# A minibinder against an imidazolonepropionase

The starting design is a 92-residue minibinder modelled against imidazolonepropionase from Thermoprotei.

Target sequence: MIALKGRIFNGEGITENGVVFIEGGRISKVGKDLDTSGFNTIEGGFITPGLIDAHVHFFGTVNDNVLEWNITPEGLSAARSASDMIRLLSAGFTTVRDLGSKSAIYLSRAEREGTLIGPRIIASGYSVAETGGNDDPKDLPLDVAQRLSYSFYCDSPWECRKAVRMSIRQGAEVIKGYFVF

Starting design: SPYLFAKNDDGRPADVRILDPGALSAPLPGGPSAYFSSSLEHDSLAREVRELLQEILDVAERKDLSEEERSELLAKLFKKLFKVIQEFNRRH

Predicted complex (target, then binder):
Amino acid sequence: MIALKGRIFNGEGITENGVVFIEGGRISKVGKDLDTSGFNTIEGGFITPGLIDAHVHFFGTVNDNVLEWNITPEGLSAARSASDMIRLLSAGFTTVRDLGSKSAIYLSRAEREGTLIGPRIIASGYSVAETGGNDDPKDLPLDVAQRLSYSFYCDSPWECRKAVRMSIRQGAEVIKGYFVF
Amino acid sequence: SPYLFAKNDDGRPADVRILDPGALSAPLPGGPSAYFSSSLEHDSLAREVRELLQEILDVAERKDLSEEERSELLAKLFKKLFKVIQEFNRRH
Repeated sequence: MIALKGRIFNGEGITENGVVFIEGGRISKVGKDLDTSGFNTIEGGFITPGLIDAHVHFFGTVNDNVLEWNITPEGLSAARSASDMIRLLSAGFTTVRDLGSKSAIYLSRAEREGTLIGPRIIASGYSVAETGGNDDPKDLPLDVAQRLSYSFYCDSPWECRKAVRMSIRQGAEVIKGYFVF
Repeated sequence: SPYLFAKNDDGRPADVRILDPGALSAPLPGGPSAYFSSSLEHDSLAREVRELLQEILDVAERKDLSEEERSELLAKLFKKLFKVIQEFNRRH
């Protein structure tokens, strides 16, 4: 049983001396100037609804070179992304949706099982995209690009149905396509 | 959905208040600009969110405002913060 004390923003205004009671992972009561005896009390500055970022990629990159999205070793990408999860929580994001990456499926699993601390992650896994599209680093030989891709390339209804099923097999909760035609 | 708790008053990086069972506060340095995407829209969102959060913190510490003035200004800033994020999410 947890009580949060602070300034509550509820979408319309600020409530000074606000209290939020949490029981079983759910809000049980919200009020002002309430007695928190019998609760584990946490005092903070501001209490707000959690922020949601509906478009992230856990690429684990440290620069703006877009080729790094493909070539960063997966273990390093995942390790960096675990740190990024903590930064997201620290910034107030309690849920994020990853719309294509190699790591997010596993980061999501790790967060839900309690292995990693971070926001809830709604992960697409590998995205779905056409050959030669925006997710294809076209300066590479195609077989190399496919091996390094965070997308399943598909160009026909049959291929794209397969790609969607491969994302589902990874554990995707949403499917994201990046098509430019 | 989870709730955001962002700021200790000693000038350290923001406290994160945990809304799920067993969740922990994990205060770390940093801001929204570390959203792990280099798209121009994400860079603009991250910058605007960081600027709004900094302004909220600055207003919270102003001694020259009445309690009513401070609360009204904070509510306006939080509304803008949520609107900025909601508009970005609506487009995606």

The binder's third helix lays Leu74, Phe78, Phe82 and Ile85 along a hydrophobic stretch that includes target Phe9, Ile14, Phe46 and Leu51, while its Lys79 forms a salt bridge with target Glu12. In a loop, binder Tyr35 and Phe36 rest against target Leu88. All structures and effects on binding here are computed predictions and may be mistaken.

Each mutant is made from, and compared with, the best design so far, called the incumbent. All mutations are in the binder.

## Around target His55 and Gly50

With p.Lys7Ala + p.Arg70Gln + p.Phe88Tyr, the modelled interface improves, and the mutant becomes the incumbent. On the third helix, Phe88 only grazed the target; Tyr88 hydrogen-bonds to target Asp53 and the His55 backbone, and Gln70 bonds to target Arg7. A hydroxyl plausibly suits this polar patch, and glutamine removes a positive charge near arginine, but the pose also shifts, so credit cannot be assigned.

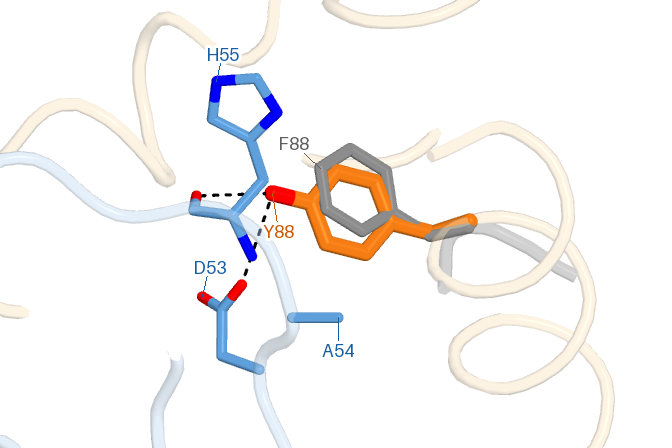
The p.Phe88Tyr site, with the old side chain gray, the new one orange, and target Asp53, Ala54 and His55 blue. Throughout, dashed lines are the polar contacts of just the one model drawn; the discussion ignores those that don't recur across predictions.

The modelled interface improves again with p.Ala6Val + p.Leu53Lys, and both are kept. Loop residue Val6 is bulkier than alanine and settles against target Gly50, while Lys53 on the second helix only brushes target Ala91. As the pose shifts, binder Tyr35 gains a backbone hydrogen bond with target Gly60, so the benefit may be indirect.

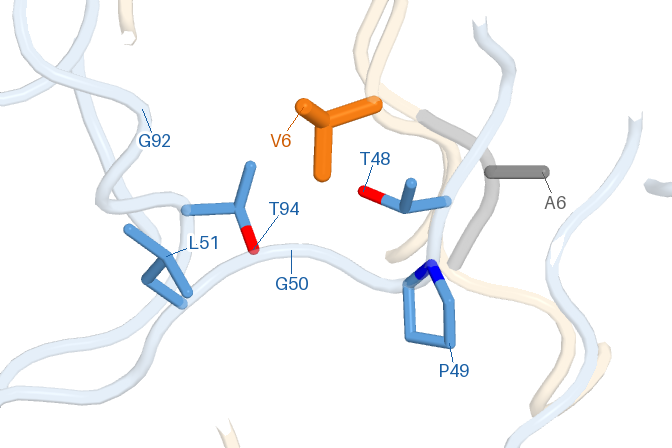
The p.Ala6Val site near target Thr48, Pro49 and Gly50, with the old binder laid onto the new pose.

Under p.Ser39Thr + p.Lys79Met + p.Ile85Trp, the modelled interface deteriorates sharply, and the incumbent stays. Thr39 adds a hydrogen bond to target His55, and Trp85 trades target Leu51 for Ile52, Asp53 and Phe93. Uncharged Met79, however, loses the salt bridge to target Glu12 and most of its contact with Phe9. Those losses, or tryptophan's bulk, may outweigh the additions.

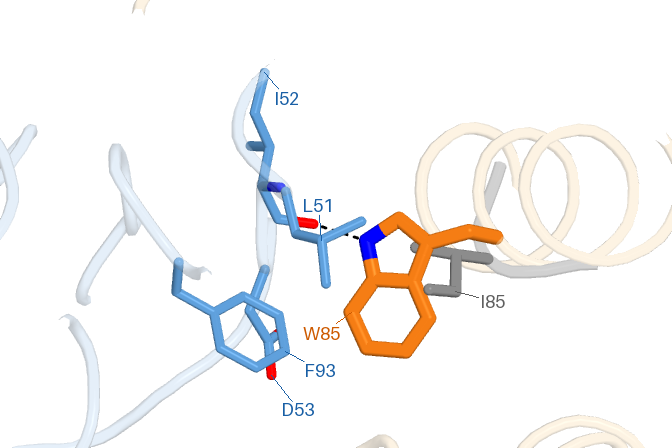
The p.Ile85Trp site among target Leu51, Ile52, Asp53 and Phe93.

## The target's 57–64 loop and the surface near Ala91

The pair p.Ser37Lys + p.Ser71Asn improves the modelled interface and is carried forward. Lys37 preserves serine's backbone pairing with target His57 and its contact with Phe59, and also reaches target Asp64 and bonds to the Val62 backbone. Asn71 retains serine's bonds to target Arg7 and Glu16. The long, positive lysine near an acidic residue is therefore the likelier contributor.

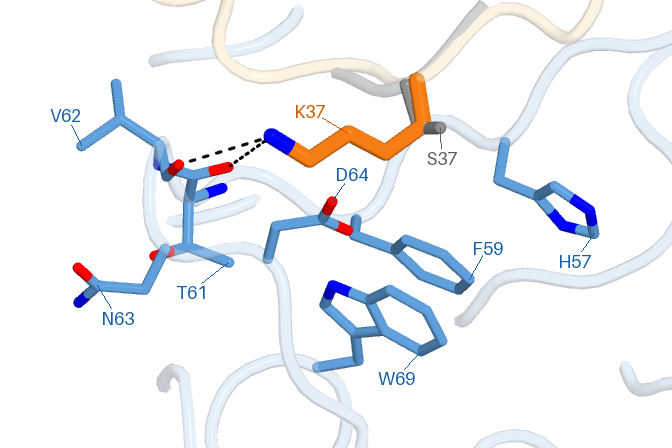
The p.Ser37Lys site beside target His57, Phe59, Val62 and Asp64.

With p.Leu19Trp + p.Pro27Glu + p.Ser38Arg, the modelled interface deteriorates, so none is kept. Trp19, on the binder's strand, spreads over target Ser90, Ala91 and Gly92, where leucine hardly reached. Glu27 finds no stable partner, and Arg38 gives up serine's bond to target Asp53. The pose shifts and binder Pro29 leaves target Leu88 and Phe93, perhaps to accommodate the large ring.

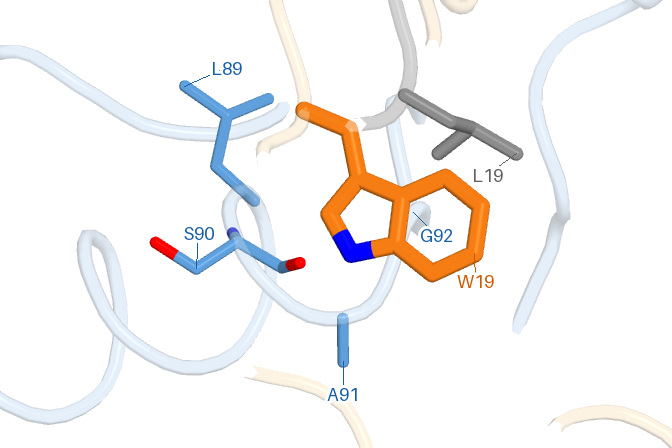
The p.Leu19Trp site by target Ser90, Ala91 and Gly92, with the old binder laid onto the new pose.

## The binder's N-terminal segment

Next, p.Leu4Phe + p.Ala7Tyr + p.Val16Ile + p.Arg17Met improves the modelled interface, giving a new incumbent. Positions 4 and 7 had no lasting contacts. Now Phe4 nestles among target Ile2, Leu4, Ile22 and Ile42, and Tyr7 lies against target Arg120 while pairing backbones with Gly25. Met17 pairs with the target Thr48 backbone; Ile16 touches only lightly. Covering hydrophobic surface probably helps, though no mutation is tested alone.

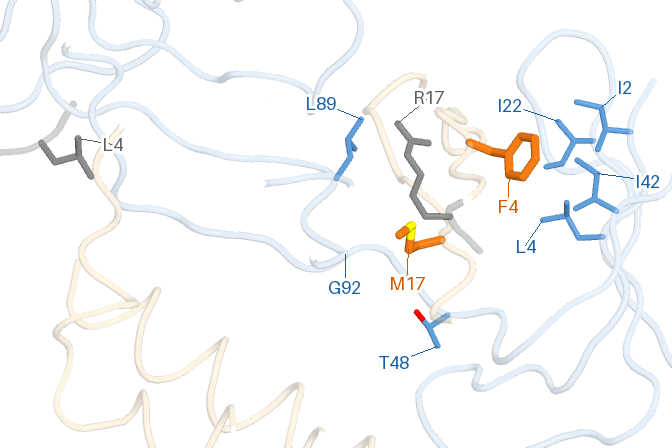
The p.Arg17Met and p.Leu4Phe sites with target Ile2, Leu4, Ile22, Ile42, Thr48 and Gly92.

## The binder's central loop

The modelled interface deteriorates with p.Ala23Leu + p.Lys37Arg + p.Ser38Gly, which are discarded. Arg37 keeps the charge but loses lysine's hydrogen bonds to target His57 and Val62, suggesting that shape matters too. Gly38 drops the bond to target Asp53 and may loosen the loop. Leu23, on the first helix, remains peripheral.

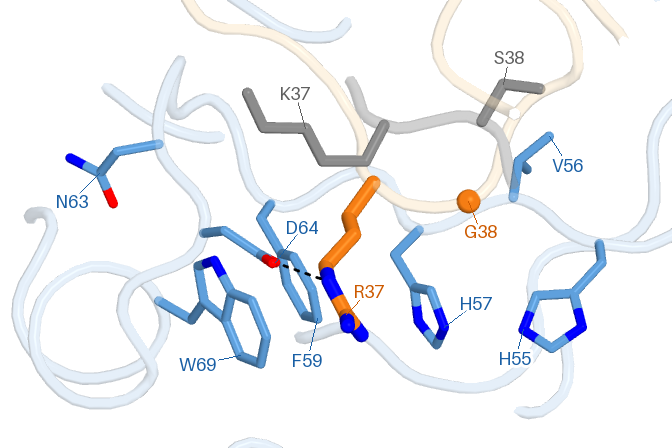
The p.Lys37Arg and p.Ser38Gly sites near target His55, His57, Phe59 and Asp64.

For p.Pro32Phe + p.Ala34Val, the modelled interface also deteriorates, and the incumbent stands. Phe32 gains contact with target Leu88, and Val34 touches target Val62 where alanine met Arg87. These contacts do not explain the decline, though removing proline could cost the loop rigidity.

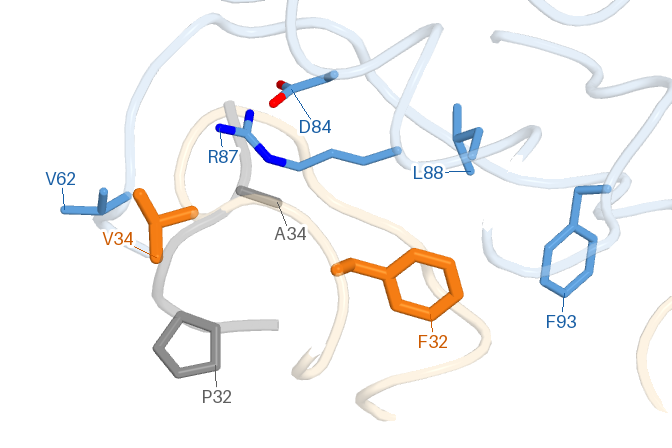
The p.Ala34Val and p.Pro32Phe sites with target Val62, Arg87 and Leu88.

## The approach to the binder's strand

Introducing p.Asp15Tyr + p.Ile16Gln makes the modelled interface deteriorate; neither is retained. Asp15 paired with the target Gly50 backbone, bonded to Thr95 and formed a salt bridge with Arg120. Tyr15 instead lies against target Ile27, Ile47 and Thr48. Gln16 gains bonds to target Thr48 and Pro49, but binder Ala14 takes over the Gly50 pairing and Phe4 loses target Ile22, suggesting an unfavorable slip of the segment.

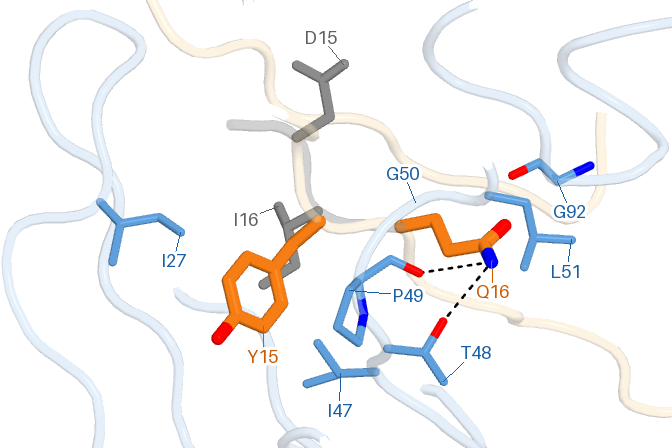
The p.Ile16Gln and p.Asp15Tyr sites near target Ile27, Ile47, Thr48 and Gly50.

The modelled interface is essentially unchanged by p.Asp15Thr + p.Glu67Lys + p.Leu74Lys, so the incumbent remains. Thr15 loses the salt bridge but keeps the target Gly50 pairing and bonds to Thr94. On the third helix, Lys67 removes a like-charge encounter with target Glu16, while Lys74 creates one with Arg7 and leaves Ile14. Gains and losses may cancel.

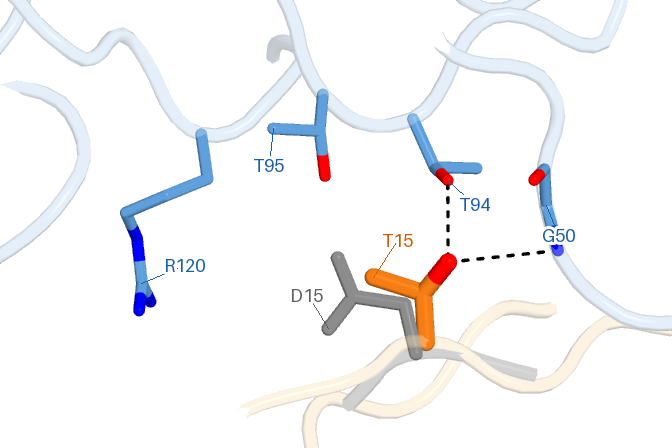
The p.Asp15Thr site with target Gly50, Thr94, Thr95 and Arg120.

## The central loop and second helix

With p.Ser38Asp + p.Lys53Tyr, the modelled interface deteriorates, and the pair is dropped. Tyr53 bonds to the target Ala91 backbone, which lysine only skimmed. Asp38 loses serine's bond to target Asp53, possibly through repulsion. The pose shifts as well, separating binder Leu19 from target Thr48, so the cause is uncertain.

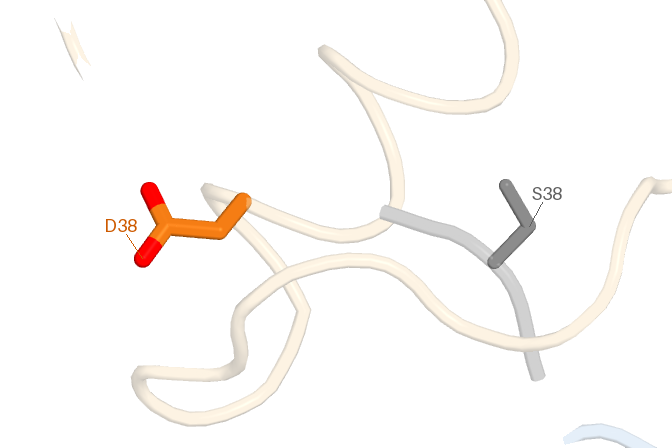
The p.Ser38Asp site, with the old binder laid onto the new pose and no target residue close enough to draw.

A steep deterioration of the modelled interface follows p.Ala23Ser + p.Ala26Lys + p.Phe36Arg + p.Ser39Gly, and all are set aside. Phe36 sat among target Phe58, Asp84, Arg87 and Leu88; Arg36 abandons them for a salt bridge with Asp64. Ser23 and Lys26 lose touch with the target, and Gly39 keeps only its backbone bond to target His55. The vacated aromatic site is a likely cost.

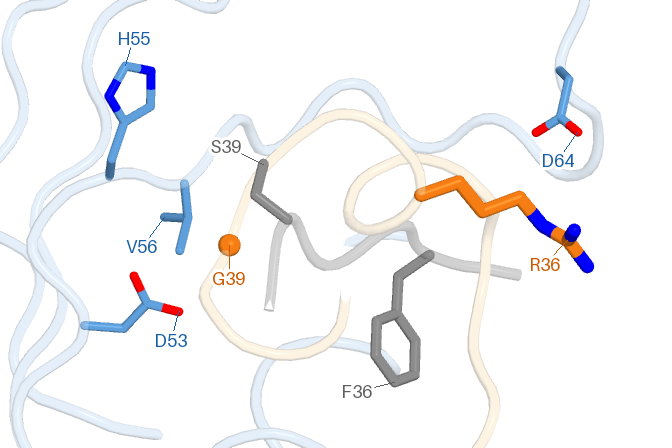
The p.Phe36Arg and p.Ser39Gly sites near target His55, Val56 and Asp64, with the old binder laid onto the new pose.

## Loop contacts near target Arg120, Asp84 and Asp53

The mutant p.Phe5Ile + p.Asp15Glu + p.Tyr35Glu is not kept, as its modelled interface deteriorates. Ile5 loses phenylalanine's contacts with target Pro119 and Arg120. Glu15 holds the target Gly50 pairing but not the Arg120 salt bridge. Glu35 gains a salt bridge with target Arg87, yet sits near the like-charged Asp84 and gives up tyrosine's contacts with Gly60 and Arg80. Broad rings seem to suit positions 5 and 35 better.

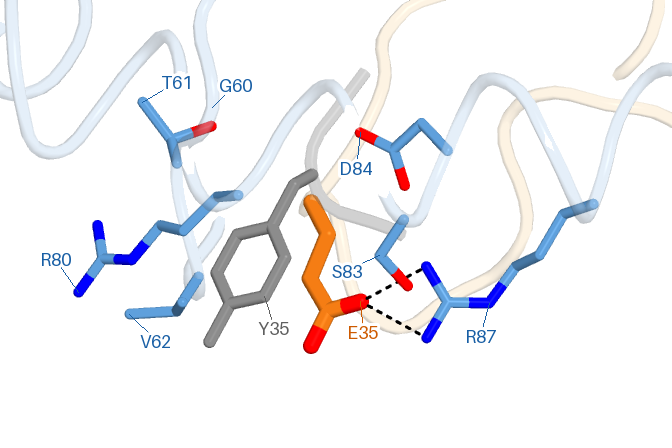
The p.Tyr35Glu site among target Gly60, Thr61, Val62, Asp84 and Arg87.

With p.Pro27Glu + p.Ser38Arg + p.Leu40Arg, the modelled interface improves, and this mutant takes over. Local contacts offer little explanation: Glu27 and Arg38 only skim the target, the bond to target Asp53 disappears, and Arg40 leaves target Phe93. Elsewhere, binder Ile16 and Ile18 gain contact with target Ile22 and Ile47. Since Glu27 and Arg38 also accompanied Trp19, that earlier decline may reflect the tryptophan or the different background.

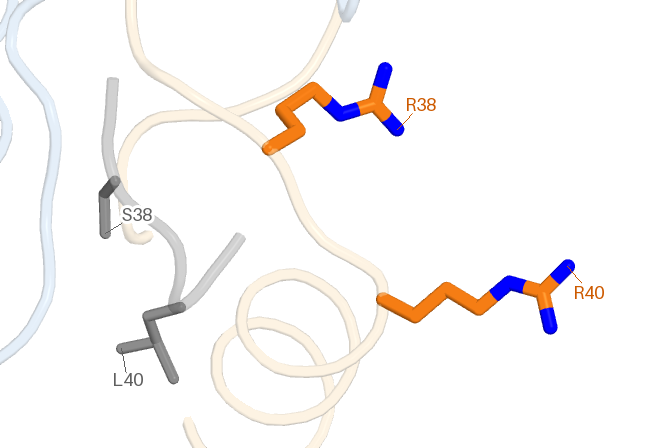
The p.Ser38Arg and p.Leu40Arg sites, with the old binder laid onto the new pose and no target residue close enough to draw.

Under p.Asp15Leu + p.Lys79Asn, the modelled interface deteriorates greatly, leaving the incumbent in place. Leu15 loses both the target Gly50 pairing and the Arg120 salt bridge, and binder Phe5 comes away from target Pro119 and Arg120. The shorter, neutral Asn79 still touches target Phe9 but loses the salt bridge to Glu12. Either mutation could be responsible.

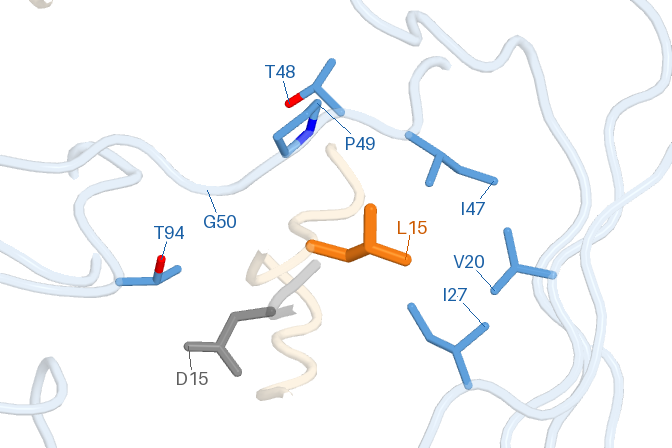
The p.Asp15Leu site near target Thr48, Pro49, Gly50 and Thr94.

## What the target asks of a binder

The best design is the incumbent established by p.Pro27Glu + p.Ser38Arg + p.Leu40Arg. Its modelled interface is far better than the starting one and is predicted with confidence.

Final design: SPYFFVYNDDGRPADIMILDPGALSAELPGGPSAYFKRSREHDSLAREVRELKQEILDVAERKDLSEEEQNELLAKLFKKLFKVIQEYNRRH

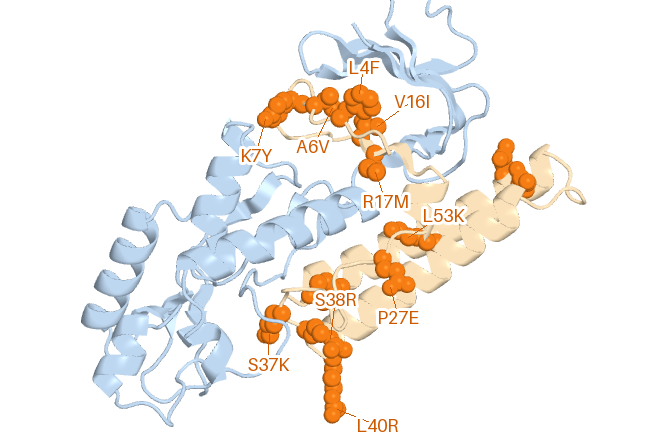
The final complex, with the target pale blue, the binder pale orange and side chains that differ from the start as orange spheres.

The predictions favor aromatic binder residues at several sites: Phe4 in the patch around target Ile22, Phe5 and Tyr7 against target Arg120, and Tyr35 and Phe36 between the target's 57–64 loop and its Asp84 helix. Binder Phe78 and Phe82, never varied, cover the stretch around target Phe9. Backbone hydrogen bonds from binder Met17 and Leu19 to target Thr48 and Phe46 secure the strand.

Among polar positions, the models favor Lys37 at the target's 57–64 loop, Lys79 opposite target Glu12, Tyr88 beside target His55, and a small polar residue at 15, aspartate or perhaps threonine, paired with target Gly50. Serine at 38 appears dispensable.

Because mutations came in groups, these preferences remain inferences. The predictions argue against charged replacements at binder positions 35 and 36, large hydrophobic residues at 15, neutral residues at 79, and extra bulk that wins local contacts while displacing established ones.